Scientist: The target is the YubB ferredoxin-like domain-containing protein from Methylobacterium.

Target sequence: MANETTLRLTVSGPEASIADFRAAHIVENTNLGYAGSPVRLSFETFAAYPSGEGRNWAYKCWGSAYNAGYFEFIRDEPCLIECRFCAYDDDARPIFEAIARLFPDLSGTIEGEEEGGSYCLSGWIRDGGYTMEEFAWSREHYAKVHGRPYEDP

Starting minibinder: MPRKVKILLDDIDYWAVPMDEDVPDLKKVQKRVSPLIGAAVDLVYEDGYVLIYPSYRAIRKLRENEEKRKAFVELLAEYGIEVELEVPPEFR

Predicted starting complex, target first:
Amino acid sequence: MANETTLRLTVSGPEASIADFRAAHIVENTNLGYAGSPVRLSFETFAAYPSGEGRNWAYKCWGSAYNAGYFEFIRDEPCLIECRFCAYDDDARPIFEAIARLFPDLSGTIEGEEEGGSYCLSGWIRDGGYTMEEFAWSREHYAKVHGRPYEDP
Amino acid sequence: MPRKVKILLDDIDYWAVPMDEDVPDLKKVQKRVSPLIGAAVDLVYEDGYVLIYPSYRAIRKLRENEEKRKAFVELLAEYGIEVELEVPPEFR
Repeated sequence: MANETTLRLTVSGPEASIADFRAAHIVENTNLGYAGSPVRLSFETFAAYPSGEGRNWAYKCWGSAYNAGYFEFIRDEPCLIECRFCAYDDDARPIFEAIARLFPDLSGTIEGEEEGGSYCLSGWIRDGGYTMEEFAWSREHYAKVHGRPYEDP
Repeated sequence: MPRKVKILLDDIDYWAVPMDEDVPDLKKVQKRVSPLIGAAVDLVYEDGYVLIYPSYRAIRKLRENEEKRKAFVELLAEYGIEVELEVPPEFR
């Protein structure tokens, strides 16, 4: 069973670079269910899933068993995009690295938490480089990622 | 004499550890194990076995870190779940 890591991504910079990022990577969601967003940040636009490959390719190239789920814009402005989405079974590090590499004039942050409480993460991109730092799960970081307090089950 | 199940840290979807009696509360074990290694691991009991379902992240973390492997084994042993972990040669 795939575990969900929720990620909150912010990218900002020149309007032309944000427009290029939006056009290339926030695409029509052809896998609409009842709760699906009409668009999503698509991992496939960073690394196209080859015909005949197994899930190990996705783990390596996306850092996720599946393409991003549960996409939501938080802010969508000429020089800034802030969104939330889900990666599965890992943290989508290859995607964050690819954003930094492909868009060296964008700055950004990523915040994440894993639904079972196994880890949190925080990271940034700047000047074509990136970091991602893992740390102990906390309710404070959950709230930062989700924009709402954690509710005990 | 307890039998340790040898687990190769590869792409297998789950690991099965026989356990006939005194099965611990596996949700409590899971709540301790996952933060210890920094990755999701689910544990369920079925048909005489503790089934351990590691996320890909869990397999990766255990391959990479000897201290996490030791801590994982020791924590599970506290609950009578006896395993031994092996890193595949290609990941050493």

Colleague: All structures and outcomes here are a model's predictions, with no binding measurements behind them.

Scientist: The first round is Pro35Lys/Ser55Thr. The binder's Pro35 grazes target Gly117 and Ser118, and its Ser55 rests on target Asp89. What happens?

Colleague: The pair is predicted to be advantageous and becomes the template. Lys35 still only grazes, while Thr55 reaches target Asn3 as well as Asp89. The added methyl may improve packing, though neither substitution is tested alone.

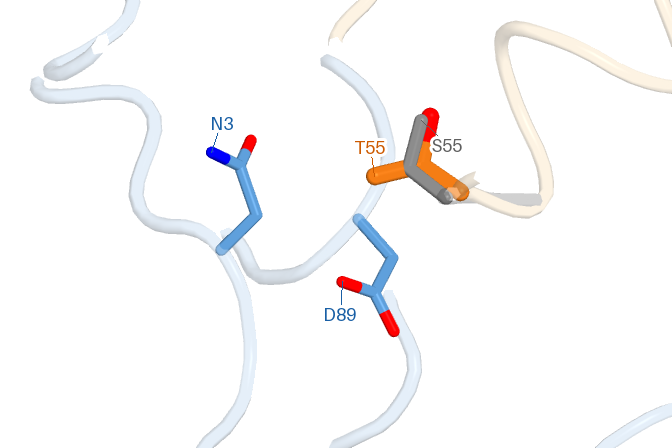
Ser55Thr beside target Asn3 and Asp89, with the old side chain gray, the new one orange and target residues blue. These views use one predicted model apiece and draw its polar contacts as dashes; some don't hold up in repeat predictions, and the text doesn't count them.

Scientist: Next is Tyr56Trp/Arg60His, in the binder's second helix. Tyr56 lies against target Tyr59, and Arg60 forms a salt bridge with target Asp90.

Colleague: That is predicted to be very damaging. Trp56 touches target Asn56 and Tyr59, but His60 has no lasting contact. Shorter and mostly uncharged, histidine is probably a poor partner for the aspartate.

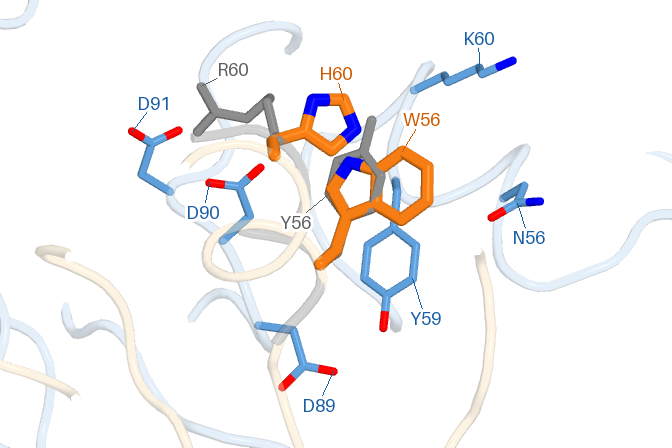
Tyr56Trp/Arg60His near target Asn56, Tyr59 and Asp90.

Scientist: And Ala39His/Tyr56Met/Arg57Lys? Ala39 brushes target Ser118, and Tyr56 meets target Tyr59. Arg57 bridges to target Asp90, Asp91 and Glu134, leans on Tyr119 and shares a backbone hydrogen bond with Asp89.

Colleague: Binding is far less likely, by the model, which finds no reliable placement. Lysine keeps the charge but may not span several acids as arginine's broad guanidinium does. The other substitutions could also contribute.

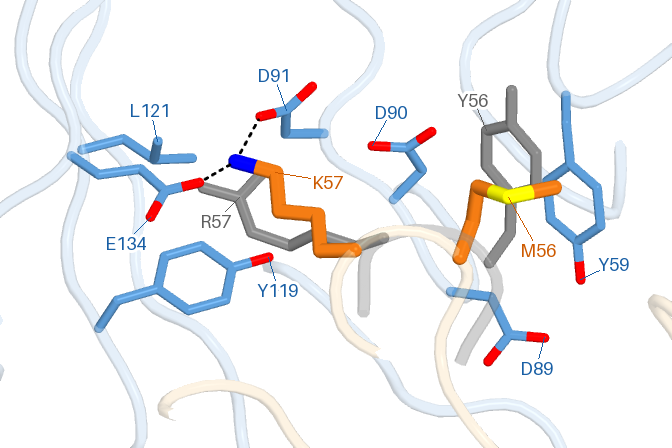
Arg57Lys/Tyr56Met near target Tyr59, Asp90, Asp91 and Glu134.

Scientist: What about Arg60Ala/Lys61Tyr? The old residues pair with target Asp90 and Glu134, respectively.

Colleague: This is predicted to be severely damaging. The binder's position becomes uncertain, plausibly because two positive charges vanish opposite an acidic patch.

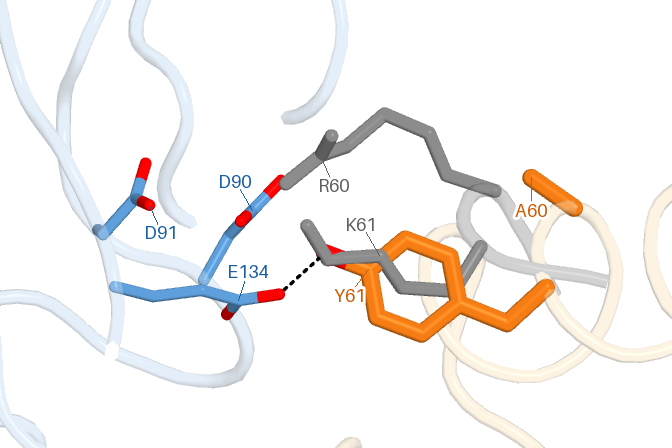
Arg60Ala/Lys61Tyr near target Asp90, Asp91 and Glu134.

Scientist: Then Arg57Phe/Lys61Asp, where Arg57 engages the target's three acids and Lys61 shares Glu134 with it.

Colleague: By the model, it is much less likely to bind, and no trustworthy complex emerges. Phenylalanine cannot form salt bridges, and aspartate probably repels the acids.

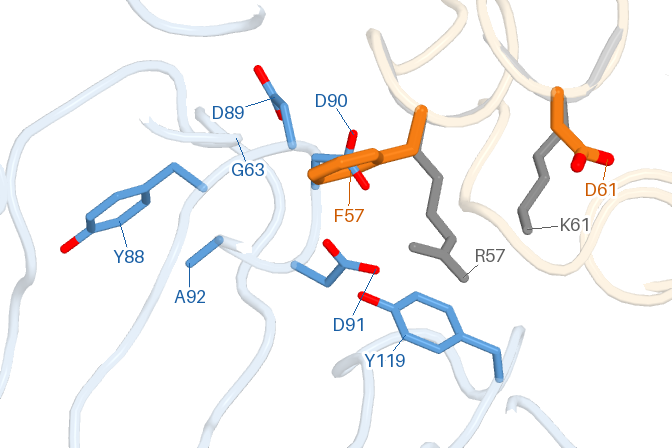
Arg57Phe/Lys61Asp laid onto the earlier design's pose, near target Asp89, Asp90, Asp91 and Tyr119.

Scientist: How about Ser34Ala/Lys61Arg? Ser34, in the binder's first helix, skims target Ser118, and Lys61 pairs with target Glu134.

Colleague: The pair is predicted to be highly damaging, with no dependable docking. Both changes are conservative, and the contacts don't explain it.

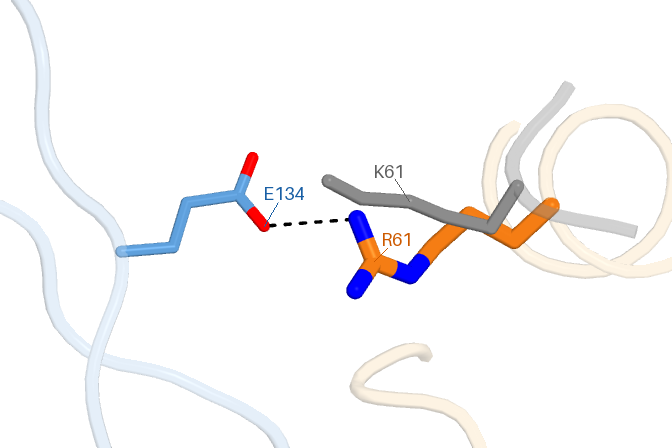
Lys61Arg beside target Glu134.

Scientist: Now Asp11Glu/Ile12Tyr/Gly38Tyr, all in binder loops. Asp11 hydrogen-bonds to target Asn56, Ile12 has no regular partner, and Gly38 grazes target Ser118 and Tyr119.

Colleague: This design is more likely to bind, by the model, and becomes the template. Glu11 lets go of Asn56, but Tyr12 settles against it, and Tyr38 lies on target Tyr119, Glu134 and Phe135. The rings plausibly cover unused surface, though the credit can't be divided.

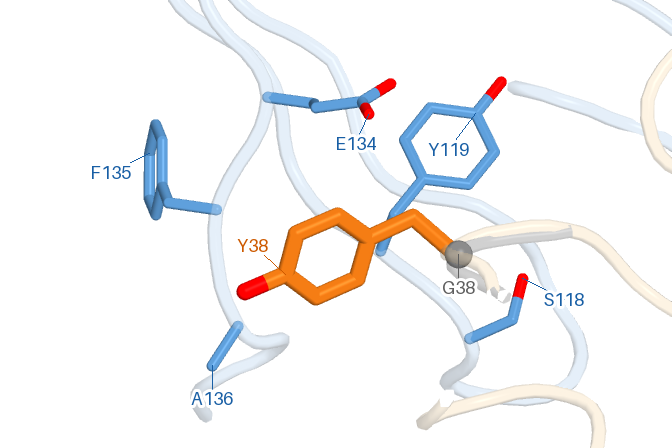
Gly38Tyr near target Tyr119, Glu134 and Phe135.

Scientist: From there, Tyr12Ser/Tyr56Val/Lys61Arg? Tyr12 covers target Asn56, Tyr56 now touches target Tyr59 and Asp90, and Lys61 bridges to target Glu134.

Colleague: It is predicted to be very damaging. Arg61 keeps the bridge, but Ser12 loses Asn56, Val56 loses Asp90, and binder Ala40 loses its backbone hydrogen bond to target Ser118. Shrinking two rings probably costs packing, even though Tyr38 gains target Ala136.

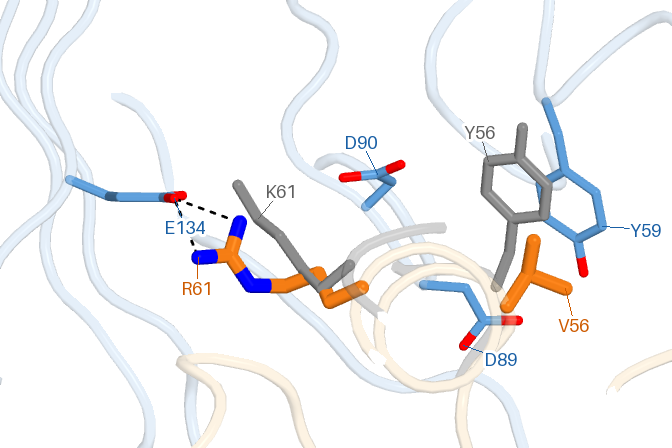
Tyr56Val/Lys61Arg near target Tyr59, Asp90 and Glu134.

Scientist: Consider Ser34Gln/Tyr56Trp/Lys61Arg. On the target, Ser34 skims Ser118, Tyr56 touches Tyr59 and Asp90, and Lys61 pairs with Glu134.

Colleague: The model makes this less likely to bind. Gln34 packs against Ser118, and Trp56 and Arg61 keep the old partners. However, binder Lys35 loses the hydrogen bond it makes in the template to target Gly117's backbone, which may explain part of the decline.

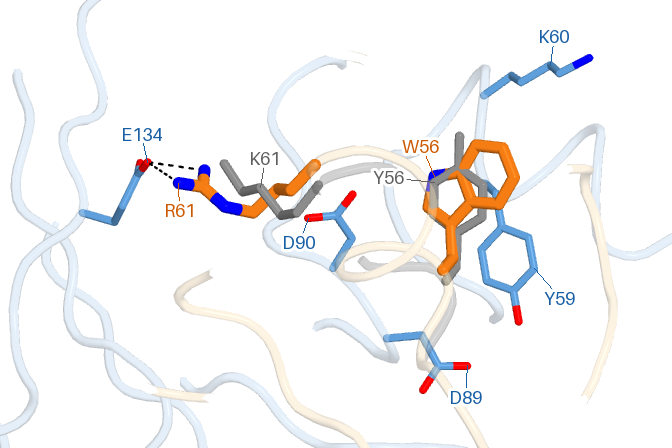
Tyr56Trp/Lys61Arg near target Tyr59, Asp90 and Glu134.

Scientist: What of Lys35Leu/Arg57Trp/Lys61Gln? Lys35 makes that Gly117 bond, while Arg57 and Lys61 face the target's acids.

Colleague: Together they are predicted to be severely damaging, leaving no credible binding position. Three positive charges go at once, which likely undoes the attraction to this acidic surface.

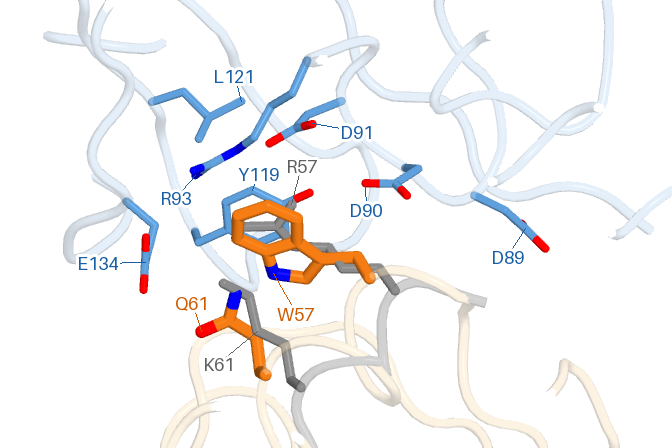
Arg57Trp/Lys61Gln near target Asp90, Asp91 and Glu134.

Scientist: And Ser34Pro/Tyr38Gly? Ser34 lightly touches target Ser118, and Tyr38 covers target Tyr119, Glu134 and Phe135.

Colleague: Much less likely to bind, by the model, with no settled placement. Earlier templates dock with Gly38, so I suspect proline disturbs the binder's helix, adding to the loss of the ring.

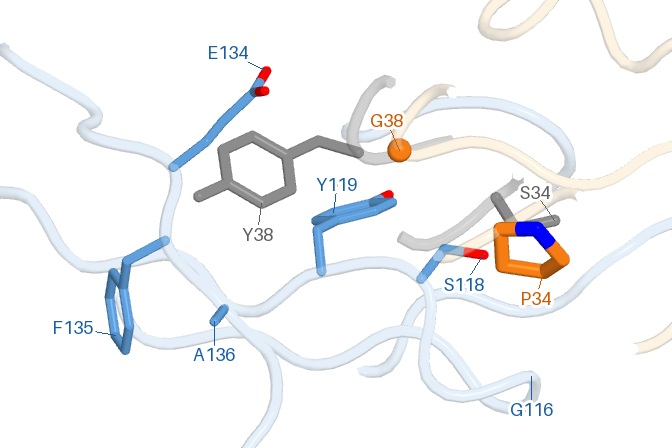
Tyr38Gly/Ser34Pro near target Ser118, Tyr119, Glu134 and Phe135.

Scientist: Next, Tyr38Asn/Arg60Glu/Lys61Thr. Tyr38 covers that same patch, and Arg60 and Lys61 bridge to target Asp90 and Glu134.

Colleague: The set is predicted to be highly damaging, and the complex is unreliable. The ring and both bridging charges are gone, and Glu60 would probably repel Asp90.

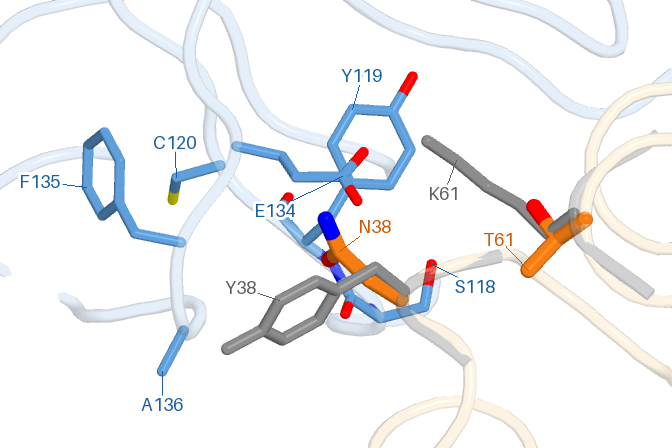
Tyr38Asn/Lys61Thr laid onto the earlier design's pose, near target Tyr119, Glu134 and Phe135.

Scientist: What about Tyr38Arg/Arg57Asn? Tyr38 lies on target Tyr119, Glu134 and Phe135, and Arg57 binds into the acidic cluster.

Colleague: That is predicted to be damaging. Arg38 keeps the ring's partners and adds target Ala136. Asn57 retains the backbone bond to target Asp89 and hydrogen-bonds to Asp90, but forms no salt bridges, which is the likely cost.

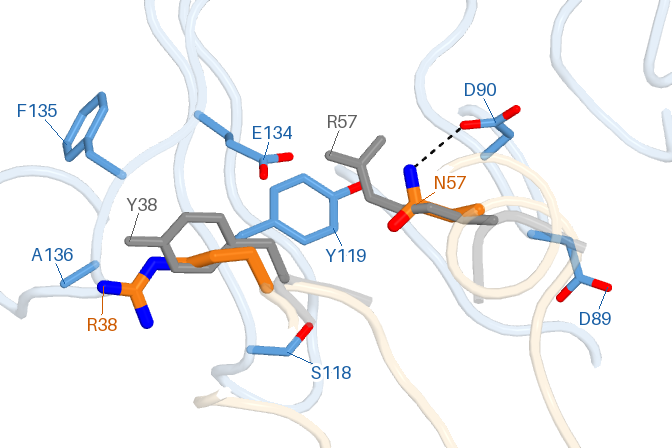
Arg57Asn/Tyr38Arg near target Asp90, Tyr119, Glu134 and Phe135.

Scientist: Take Ala39Met/Tyr56Arg/Arg57Tyr. On the target, Ala39 brushes Ser118 and Tyr119, Tyr56 meets Tyr59 and Asp90, and Arg57 pairs with the acids.

Colleague: By the model, binding is far less likely, and no convincing arrangement appears. Moving arginine one position along a helix turns it elsewhere, so it probably cannot replace Arg57.

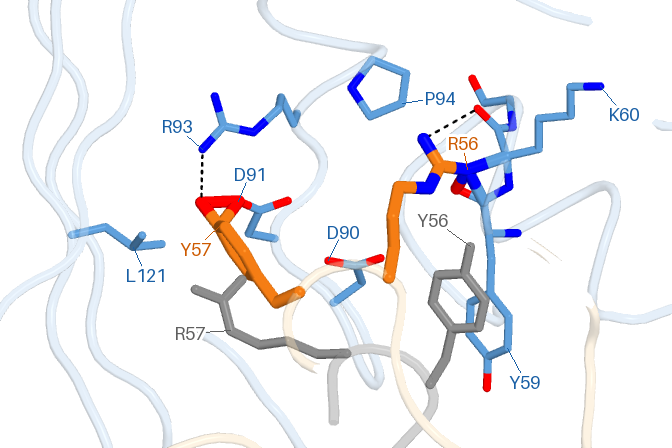
Arg57Tyr/Tyr56Arg near target Tyr59, Asp90 and Asp91.

Scientist: And Tyr12Phe/Lys35Arg? Tyr12 rests on target Asn56, and Lys35 bonds to target Gly117's backbone.

Colleague: This is predicted to be tolerated, with essentially no change, so the template stays. Phe12 only grazes Asn56, Arg35 grazes target Gly117 and Ser118, and binder Tyr56 slips off target Asp90. Those contacts seem dispensable here, so the Gly117 bond alone is unlikely to explain the earlier decline.

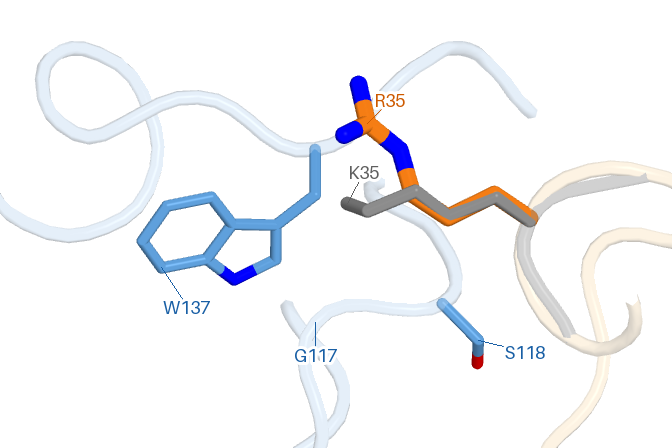
Lys35Arg near target Gly117, Ser118 and Trp137.

Scientist: Then Tyr12Met/Ala40His/Arg57Phe. Tyr12 touches target Asn56, Ala40's backbone bonds to target Ser118, and Arg57 bridges the acids.

Colleague: The combination is predicted to be very damaging. Met12 makes a backbone hydrogen bond to Asn56 and touches target Tyr59, while His40 trades Ser118 for target Asn3. Phe57 keeps arginine's neighbors without its salt bridges, suggesting that packing cannot replace charge there.

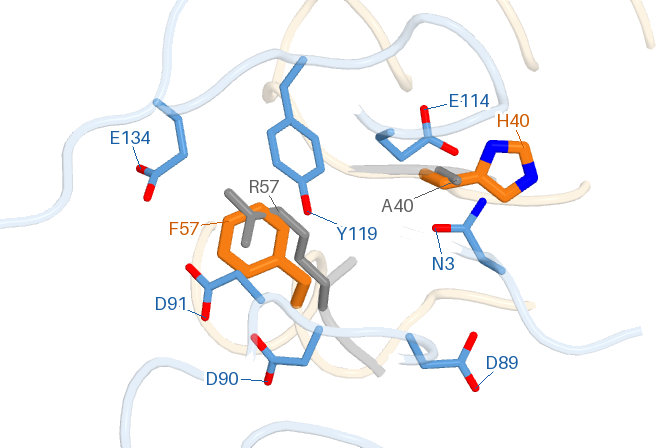
Arg57Phe/Ala40His near target Asn3, Asp90, Asp91 and Glu134.

Scientist: Which design is best overall?

Colleague: The one carrying Pro35Lys/Ser55Thr and Asp11Glu/Ile12Tyr/Gly38Tyr. By the model, it is more likely to bind than the starting design, and its interface is confidently predicted.

Its sequence: MPRKVKILLDEYDYWAVPMDEDVPDLKKVQKRVSKLIYAAVDLVYEDGYVLIYPTYRAIRKLRENEEKRKAFVELLAEYGIEVELEVPPEFR

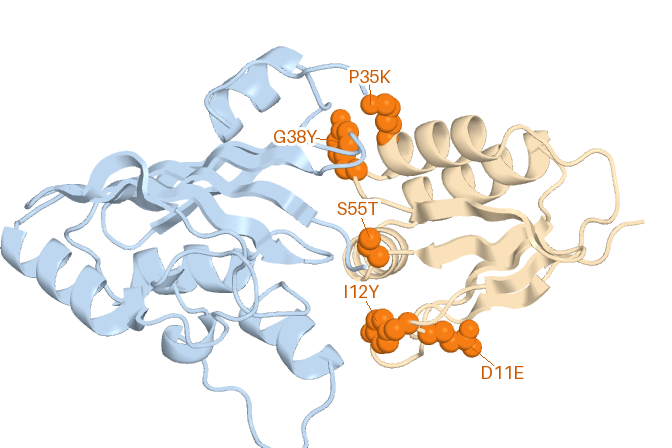
The final complex, with the target pale blue, the binder pale orange and side chains that differ from the start as orange spheres.

Scientist: So what does this target want from a binder?

Colleague: The predictions favor positive side chains facing its acids: binder Arg57 against target Asp90, Asp91 and Glu134, Arg60 against Asp90, and Lys61 against Glu134. Around these, they favor binder Tyr38 over target Tyr119 and Phe135, Tyr56 against target Tyr59, and tyrosine or phenylalanine at binder position 12 near target Asn56. The best design also places Thr55 by target Asn3 and Asp89 and Ala40 by Ser118, with Lys35 apparently replaceable by arginine.

The predictions argue against neutralizing or reversing the charges at 57, 60 and 61, shrinking the rings, or putting proline at 34. Even variants swapping lysine and arginine at 57 or 61 fare worse. Since every round combines substitutions, each single-position preference remains an inference.